Interviewer: The target is the crossover junction endodeoxyribonuclease RusA from Sphingomonadales: MTLTFLTLPISTNQLYRVFQNRSILSARGRSNKDAIAWEARAQHRGKPLAGPLAVEISLFWPDRRKHDIDNLKALLDACTGILWDDDGQIADLHTMKEYDKANPRVEMRVWELS

The starting design is an 82-residue minibinder: QEEEEEDEYNYRMQKIYVRIILNLLELYKEIKASSSNSDESEDEMRSLKRVIKRFIKKLQKRYPLTKKTKKILKKVKKVLQQ

Predicted starting complex, target first:
């Protein structure tokens, strides 16, 4: 299955904020995950895929700044319960970063390994 | 030649944006039709409506829109207003 997201995942530093010595989900982090989740639900209406999965992700960033790989956490978390039940199902993960100022986006492919 | 390739790319990207917006709108309609007086579904619809509106604004800022796209967006906004 092939998906396109117009929402890029934000970094772990932006996902969480510190409150009383605890990390909690920030407002920006919640908004980011909610948008990604809605995009996933709109593109996959059926049950989450079962069994071992392969996932291929291309991140198209609007700038050439350093974008840490941990941004994938927000993306994968937002898709859990929609594309798969548990990201532990992902046995093969390939990701790459690209630059596209005009059209920032995520392109994702997901398929069963069995 | 380069100008034609850029125009084709922008046209394809505009179509992708429209498809994503329409898919989100269909999901909005389904939630609205299946929900009956639930506070939780109202919060969900509000969240989804916000995402759709944001994507419309991004599309309008990024591309010179075709006449067809403008018509589609007008219809989408109408559905969101109820």

Where do they meet?

Designer: Two binder helices cover a target helix bearing Trp38, Glu39 and Ala42, plus loops around Leu6 and Asn103. All structures and binding changes here are computed, not measured.

Interviewer: In the binder's second helix, Glu44 rests on target Trp38, while Arg62 touches target Pro104 and hydrogen-bonds to Ala102's backbone. Should glutamate 44 to threonine with arginine 62 to histidine enter affinity maturation?

Designer: No, predicted binding weakens. Thr44 still meets Trp38, but His62 bonds to target Asn103 instead, and binder Tyr63 loses its bond there. That reshuffling may be responsible.

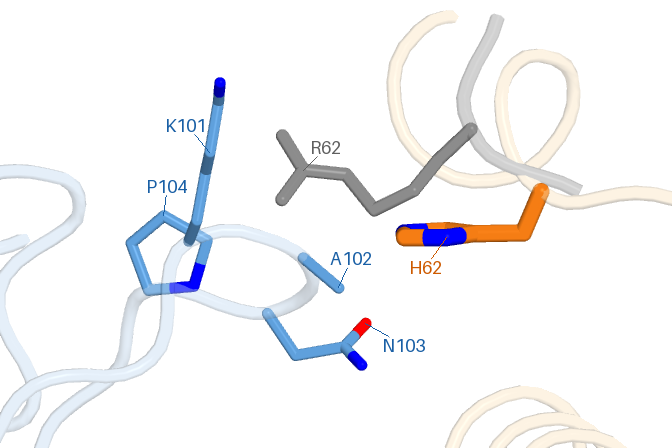
Arginine 62 to histidine near target Ala102 and Asn103, with the old side chain gray, the new orange and the target blue. Only one of the repeated predictions is pictured each time, with dashes for its possible hydrogen bonds; the description keeps to bonds found in a majority of the models.

Interviewer: Does glutamate 44 to glutamine, against target Trp38, compromise recognition?

Designer: No, predicted recognition is unaffected. Similar in size, glutamine keeps that contact. Only improvements carry forward, so the start remains our reference.

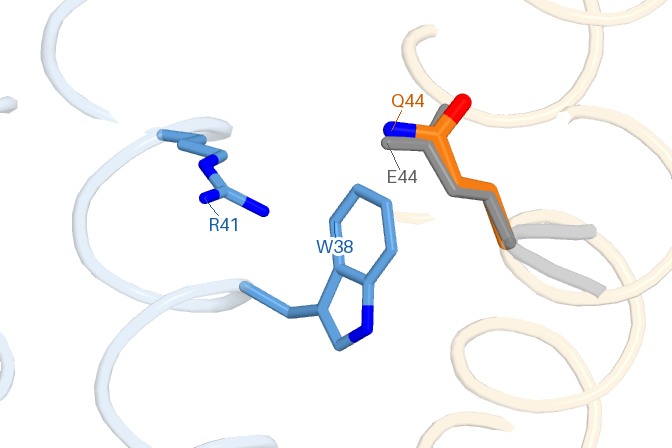
Glutamate 44 to glutamine beside target Trp38 and Arg41.

Interviewer: Binder Leu24 nestles against target Trp38 and Ala42, and Lys58 grazes target Leu6. What is expected from leucine 24 to isoleucine with lysine 58 to tryptophan?

Designer: Probably greatly diminished binding. The binder cannot be placed reliably, so contacts offer no explanation.

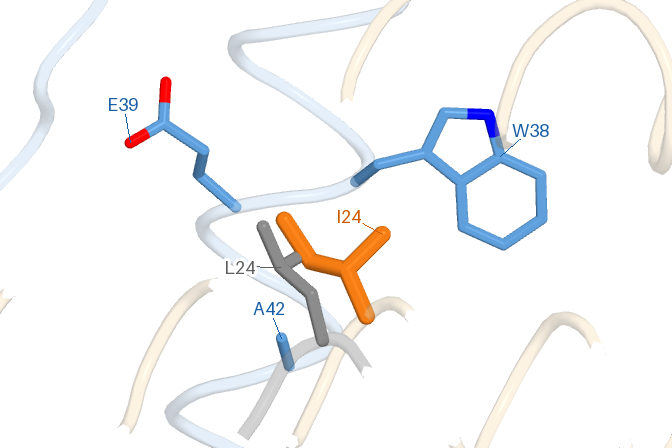
Leucine 24 to isoleucine near target Trp38 and Ala42.

Interviewer: In the first helix, Ile16 brushes target Thr4, and Ile20 covers target Thr4 and Leu6. Does isoleucine 16 to glutamate with isoleucine 20 to asparagine gain affinity?

Designer: No, modelled affinity is essentially unchanged. Glu16 stays peripheral, while Asn20 keeps Leu6 and hydrogen-bonds to target Glu39, perhaps offsetting lost packing.

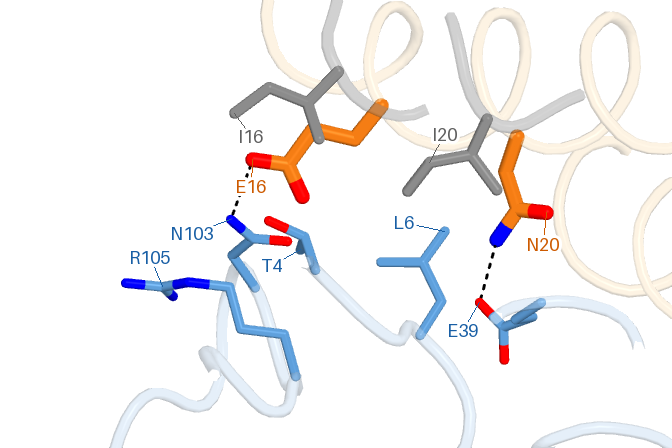
Isoleucine 20 to asparagine and isoleucine 16 to glutamate near target Thr4, Leu6 and Glu39.

Interviewer: Assess arginine 62 to valine, at the contact with target Ala102 and Pro104.

Designer: Predicted affinity holds. Valine only skims that loop, but binder Lys58 gains a possibly compensating bond to target Leu6's backbone.

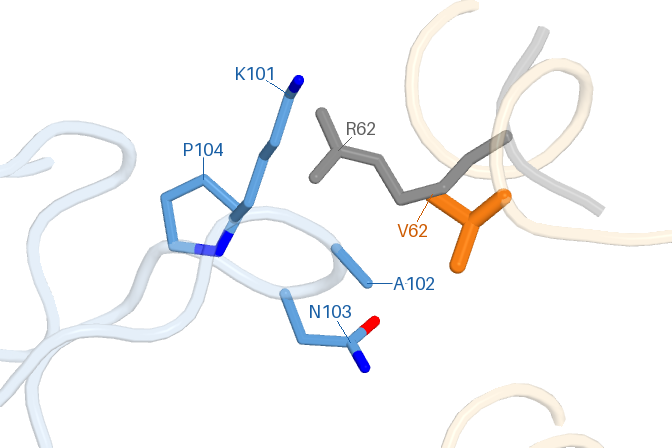
Arginine 62 to valine beside target Ala102, Asn103 and Pro104.

Interviewer: Binder Glu30 forms a salt bridge with target Arg45, and Phe55 lies against target Leu6 and Glu39. Could glutamate 30 to serine with phenylalanine 55 to methionine boost binding?

Designer: No, computed binding stays level. Flexible, nonpolar methionine keeps both contacts. The salt bridge disappears, suggesting it is dispensable.

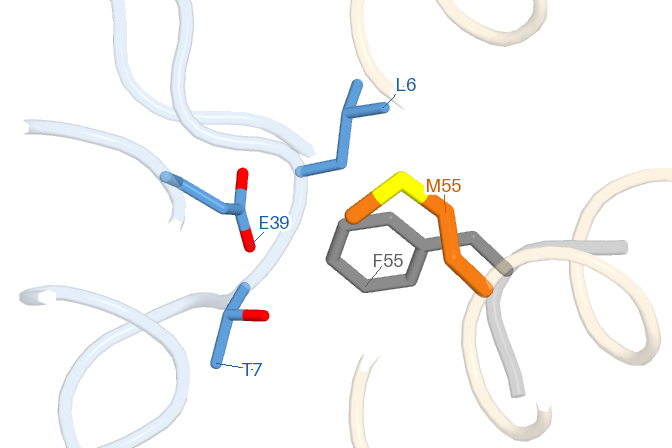
Phenylalanine 55 to methionine near target Leu6 and Glu39.

Interviewer: Should phenylalanine 55 to tyrosine, at that same patch, go forward with glutamate 26 to aspartate, where the binder scarcely reaches target Arg45?

Designer: No, predicted binding falls sharply. Asp26 remains marginal, and Tyr55 adds hydrogen bonds to target Thr7 and Glu39. These may not repay stripping water from its hydroxyl.

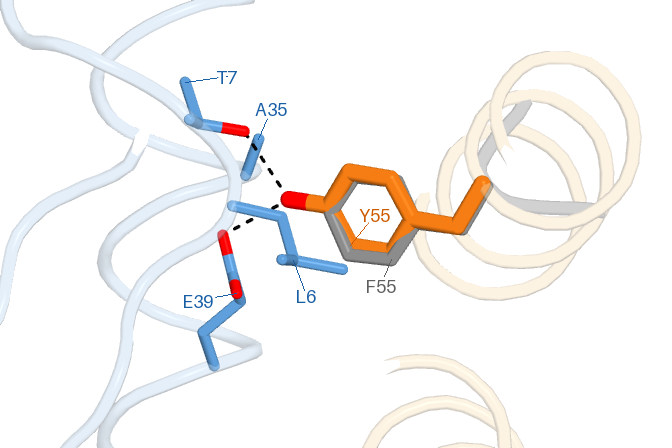
Phenylalanine 55 to tyrosine near target Leu6, Thr7 and Glu39.

Interviewer: Does arginine 62 to phenylalanine, beside target Ala102 and Pro104, compromise recognition?

Designer: Yes, severely in the prediction. The ring leans on target Asn103, and several first-helix contacts shift. Since valine is tolerated, awkward bulk seems a likelier cause than lost charge.

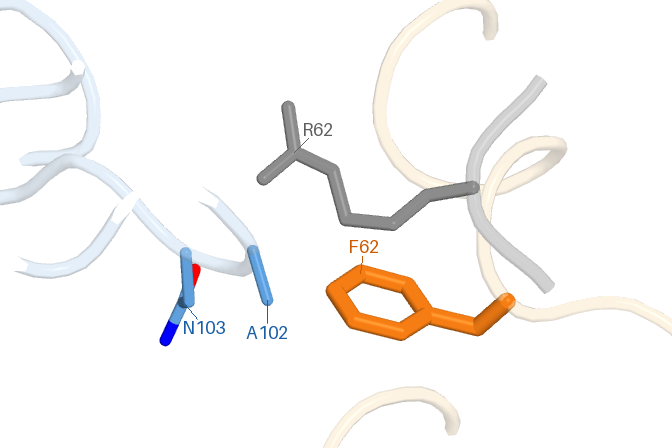
Arginine 62 to phenylalanine near target Ala102 and Asn103, with the old binder overlaid on the new pose.

Interviewer: Binder Ser47 hydrogen-bonds to target Trp38, as Arg62 does to target Ala102. What should we expect from serine 47 to leucine with arginine 62 to lysine?

Designer: Much weaker binding is expected. Leu47 cannot make serine's bond and meets target Asp34 instead. Lys62 keeps the backbone bond but loses packing. Either could matter.

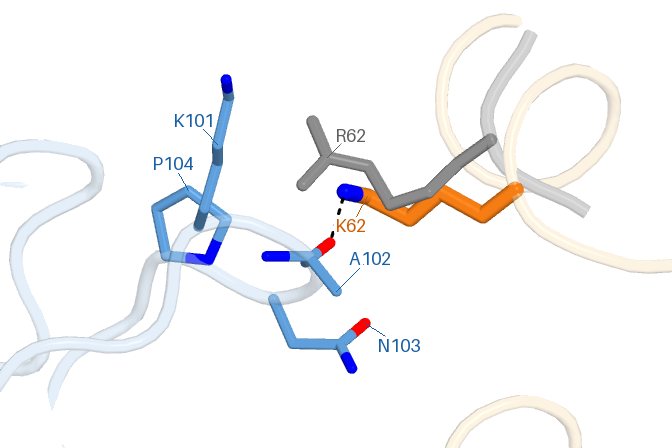
Arginine 62 to lysine beside target Ala102 and Pro104.

Interviewer: Binder Tyr17 sits on target Leu6. Is tyrosine 17 to phenylalanine a gain-of-affinity replacement?

Designer: Yes, predicted affinity improves, and this variant becomes the reference. The ring stays on Leu6, and binder Asn10 gains a hydrogen bond to target Asn103. Shedding the hydroxyl plausibly suits the ring's nonpolar neighbour.

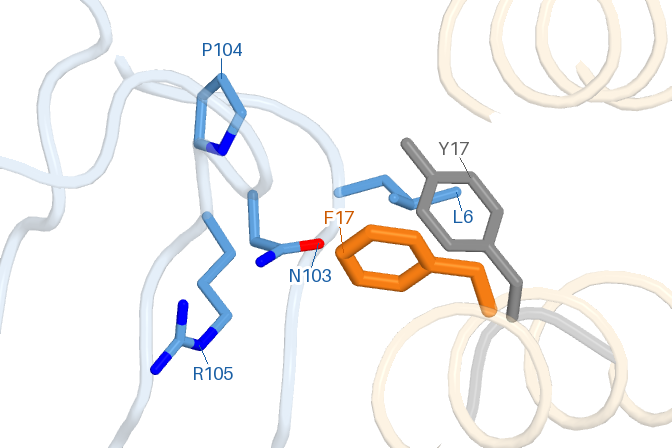
Tyrosine 17 to phenylalanine near target Leu6 and Asn103.

Interviewer: Binder Ile20 touches target Thr4 and Leu6, while Leu27 spans target Trp38, Arg41, Ala42 and Arg45. Assess isoleucine 20 to threonine with leucine 27 to isoleucine.

Designer: The variant is predicted to lose affinity. Ile27 keeps those partners, while the smaller Thr20 loses Thr4. The tolerated Asn20 variant loses it too, so the explanation is incomplete.

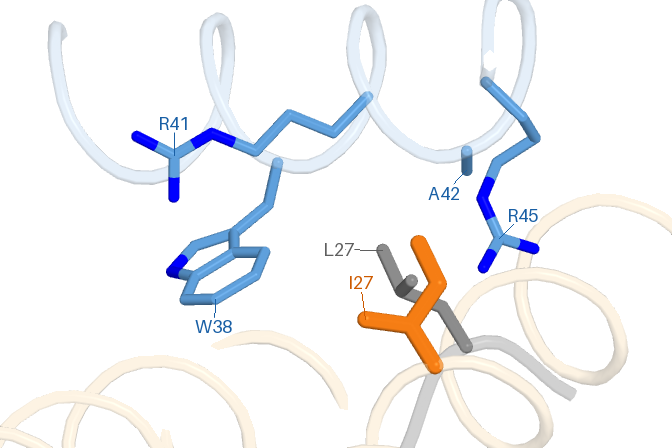
Leucine 27 to isoleucine among target Trp38, Arg41, Ala42 and Arg45.

Interviewer: Could asparagine 10 to serine, at the bond with target Asn103, strengthen binding?

Designer: No, modelled binding drops. Serine makes no lasting contact, probably because it is too short to reach.

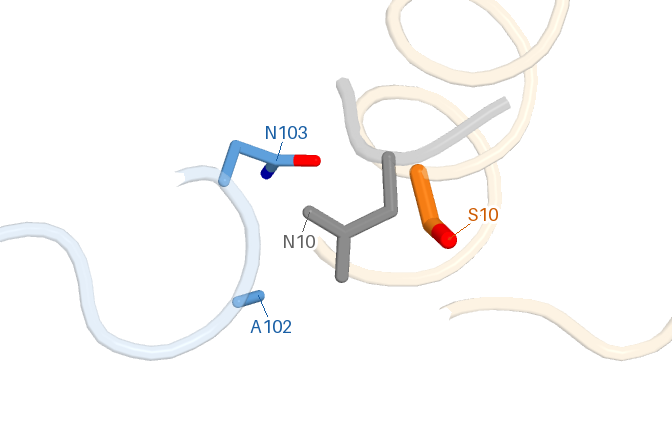
Asparagine 10 to serine near target Ala102 and Asn103.

Interviewer: In this reference, Glu44 touches target Trp38 and pairs with Arg41, while Phe55 meets target Leu6 and Glu39. Should glutamate 44 to aspartate with phenylalanine 55 to tyrosine advance?

Designer: No, they undermine predicted binding. The shorter Asp44 loses the salt bridge, and Tyr55 again bonds to target Thr7 and Glu39. Both lost charge pairing and hydroxyl burial could contribute.

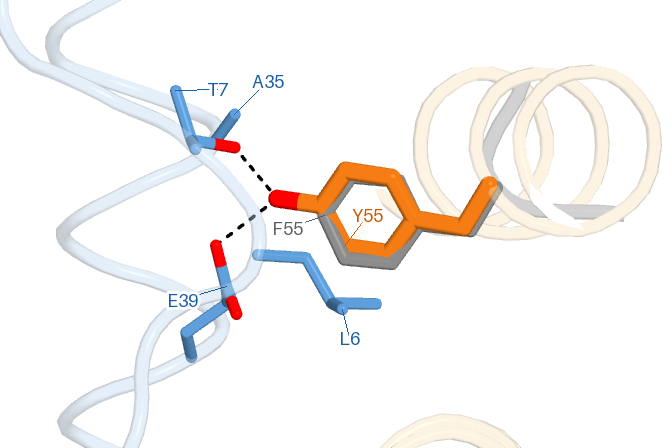
Phenylalanine 55 to tyrosine beside target Leu6, Thr7 and Glu39.

Interviewer: Binder Tyr9 now hydrogen-bonds to target Asp100 and Arg105. Does tyrosine 9 to lysine, with phenylalanine 55 to leucine at target Leu6 and Glu39, compromise recognition?

Designer: No, predicted recognition improves, and both join Phe17 in the reference. Lys9 forms a salt bridge with Asp100, despite the like-charged Arg105 nearby. Leu55 keeps nonpolar Leu6 and leaves charged Glu39. Either may help, and their effects cannot be separated.

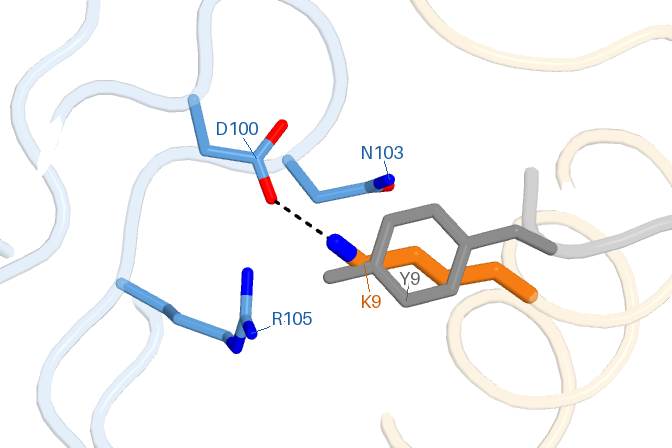
Tyrosine 9 to lysine near target Asp100 and Arg105.

Interviewer: Binder Met13 lies on target Asn103 and Arg105, and Leu27 on target Trp38, Arg41 and Arg45. Would methionine 13 to tyrosine with leucine 27 to isoleucine gain or lose affinity?

Designer: Likely neither, by prediction. Tyr13 adds hydrogen bonds to target Arg105 and Glu107, while binder Ile27 and Ile31 lose Trp38. The effects may cancel.

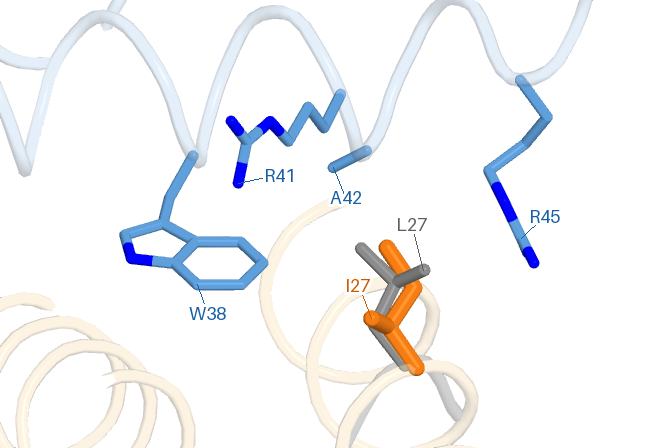
Leucine 27 to isoleucine beside target Trp38, Arg41 and Arg45.

Interviewer: Could lysine 9 to tryptophan with leucine 55 to tyrosine, facing target Asp100 and Leu6 respectively, boost binding?

Designer: No, computed binding is far weaker. Trp9 trades the salt bridge for packing against target Asn103, and binder Asn10 and Met13 lose their contacts, perhaps crowded out. Tyr55 bonds to target Glu39 and may share the blame.

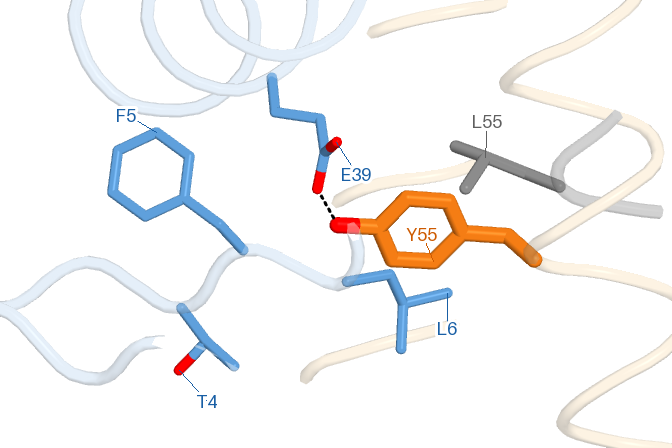
Leucine 55 to tyrosine near target Leu6 and Glu39.

Interviewer: Binder Val51 touches target Ala35 and Trp38. Should valine 51 to threonine go forward?

Designer: It is optional, as predicted binding seems unaffected. Threonine keeps both contacts, presumably through its similar shape. The reference retains valine.

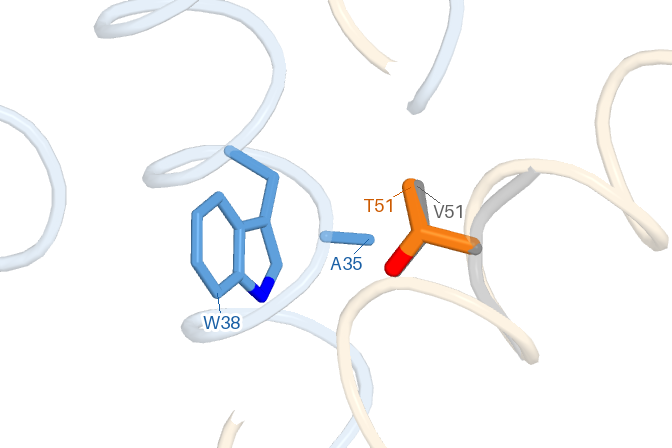
Valine 51 to threonine beside target Ala35 and Trp38.

Interviewer: Binder Leu55 rests on target Leu6, and Tyr63, in a loop, bonds to target Asn103. Does leucine 55 to isoleucine with tyrosine 63 to valine compromise recognition?

Designer: Yes, modelled recognition suffers. Ile55 shifts from Leu6 to target Glu39, Val63 loses steady contact, and binder Asn10 also releases Asn103. Loosening either patch could explain it.

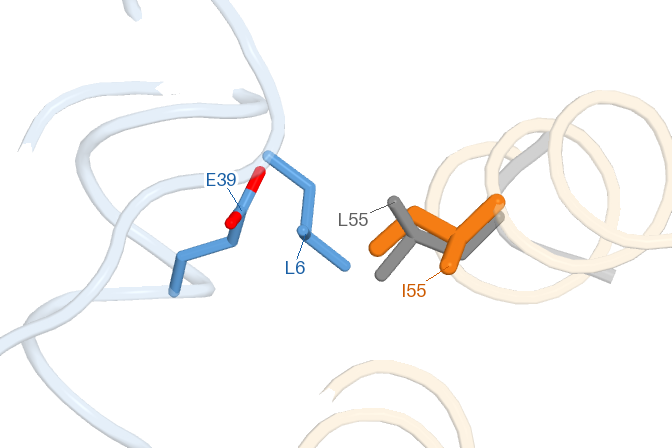
Leucine 55 to isoleucine near target Leu6 and Glu39.

Interviewer: Which design is best overall?

Designer: The one combining tyrosine 9 to lysine, tyrosine 17 to phenylalanine and phenylalanine 55 to leucine, predicted to bind far better than the start: QEEEEEDEKNYRMQKIFVRIILNLLELYKEIKASSSNSDESEDEMRSLKRVIKRLIKKLQKRYPLTKKTKKILKKVKKVLQQ

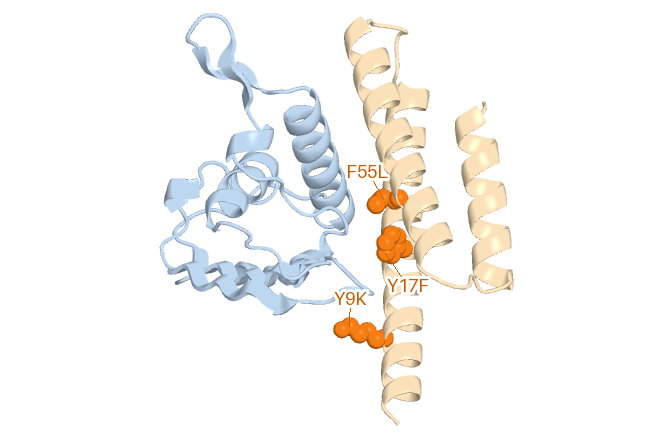
The final complex, with the target pale blue, the binder pale orange and side chains differing from the start as orange spheres.

Interviewer: What does this target want from a binder?

Designer: The predictions favor a nonpolar core with polar edges. Binder Phe17, Ile20 and Leu55 cover target Leu6. Binder Leu24, Leu27, Ile31, Leu48 and Val51 surround target Trp38, which also bonds to binder Ser47. At the edges, they favor side chains that reach their partners: binder Asn10 and Tyr63 for target Asn103, positive Lys9 for target Asp100, and negative Glu44 for target Arg41. Phe17 and Asn10 have the clearest support, from single replacements.

They argue against shortening binder position 10, phenylalanine at 62, and probably tyrosine at 55, although that always comes paired with another replacement. Extra hydrogen bonds alone do not ensure better predicted binding.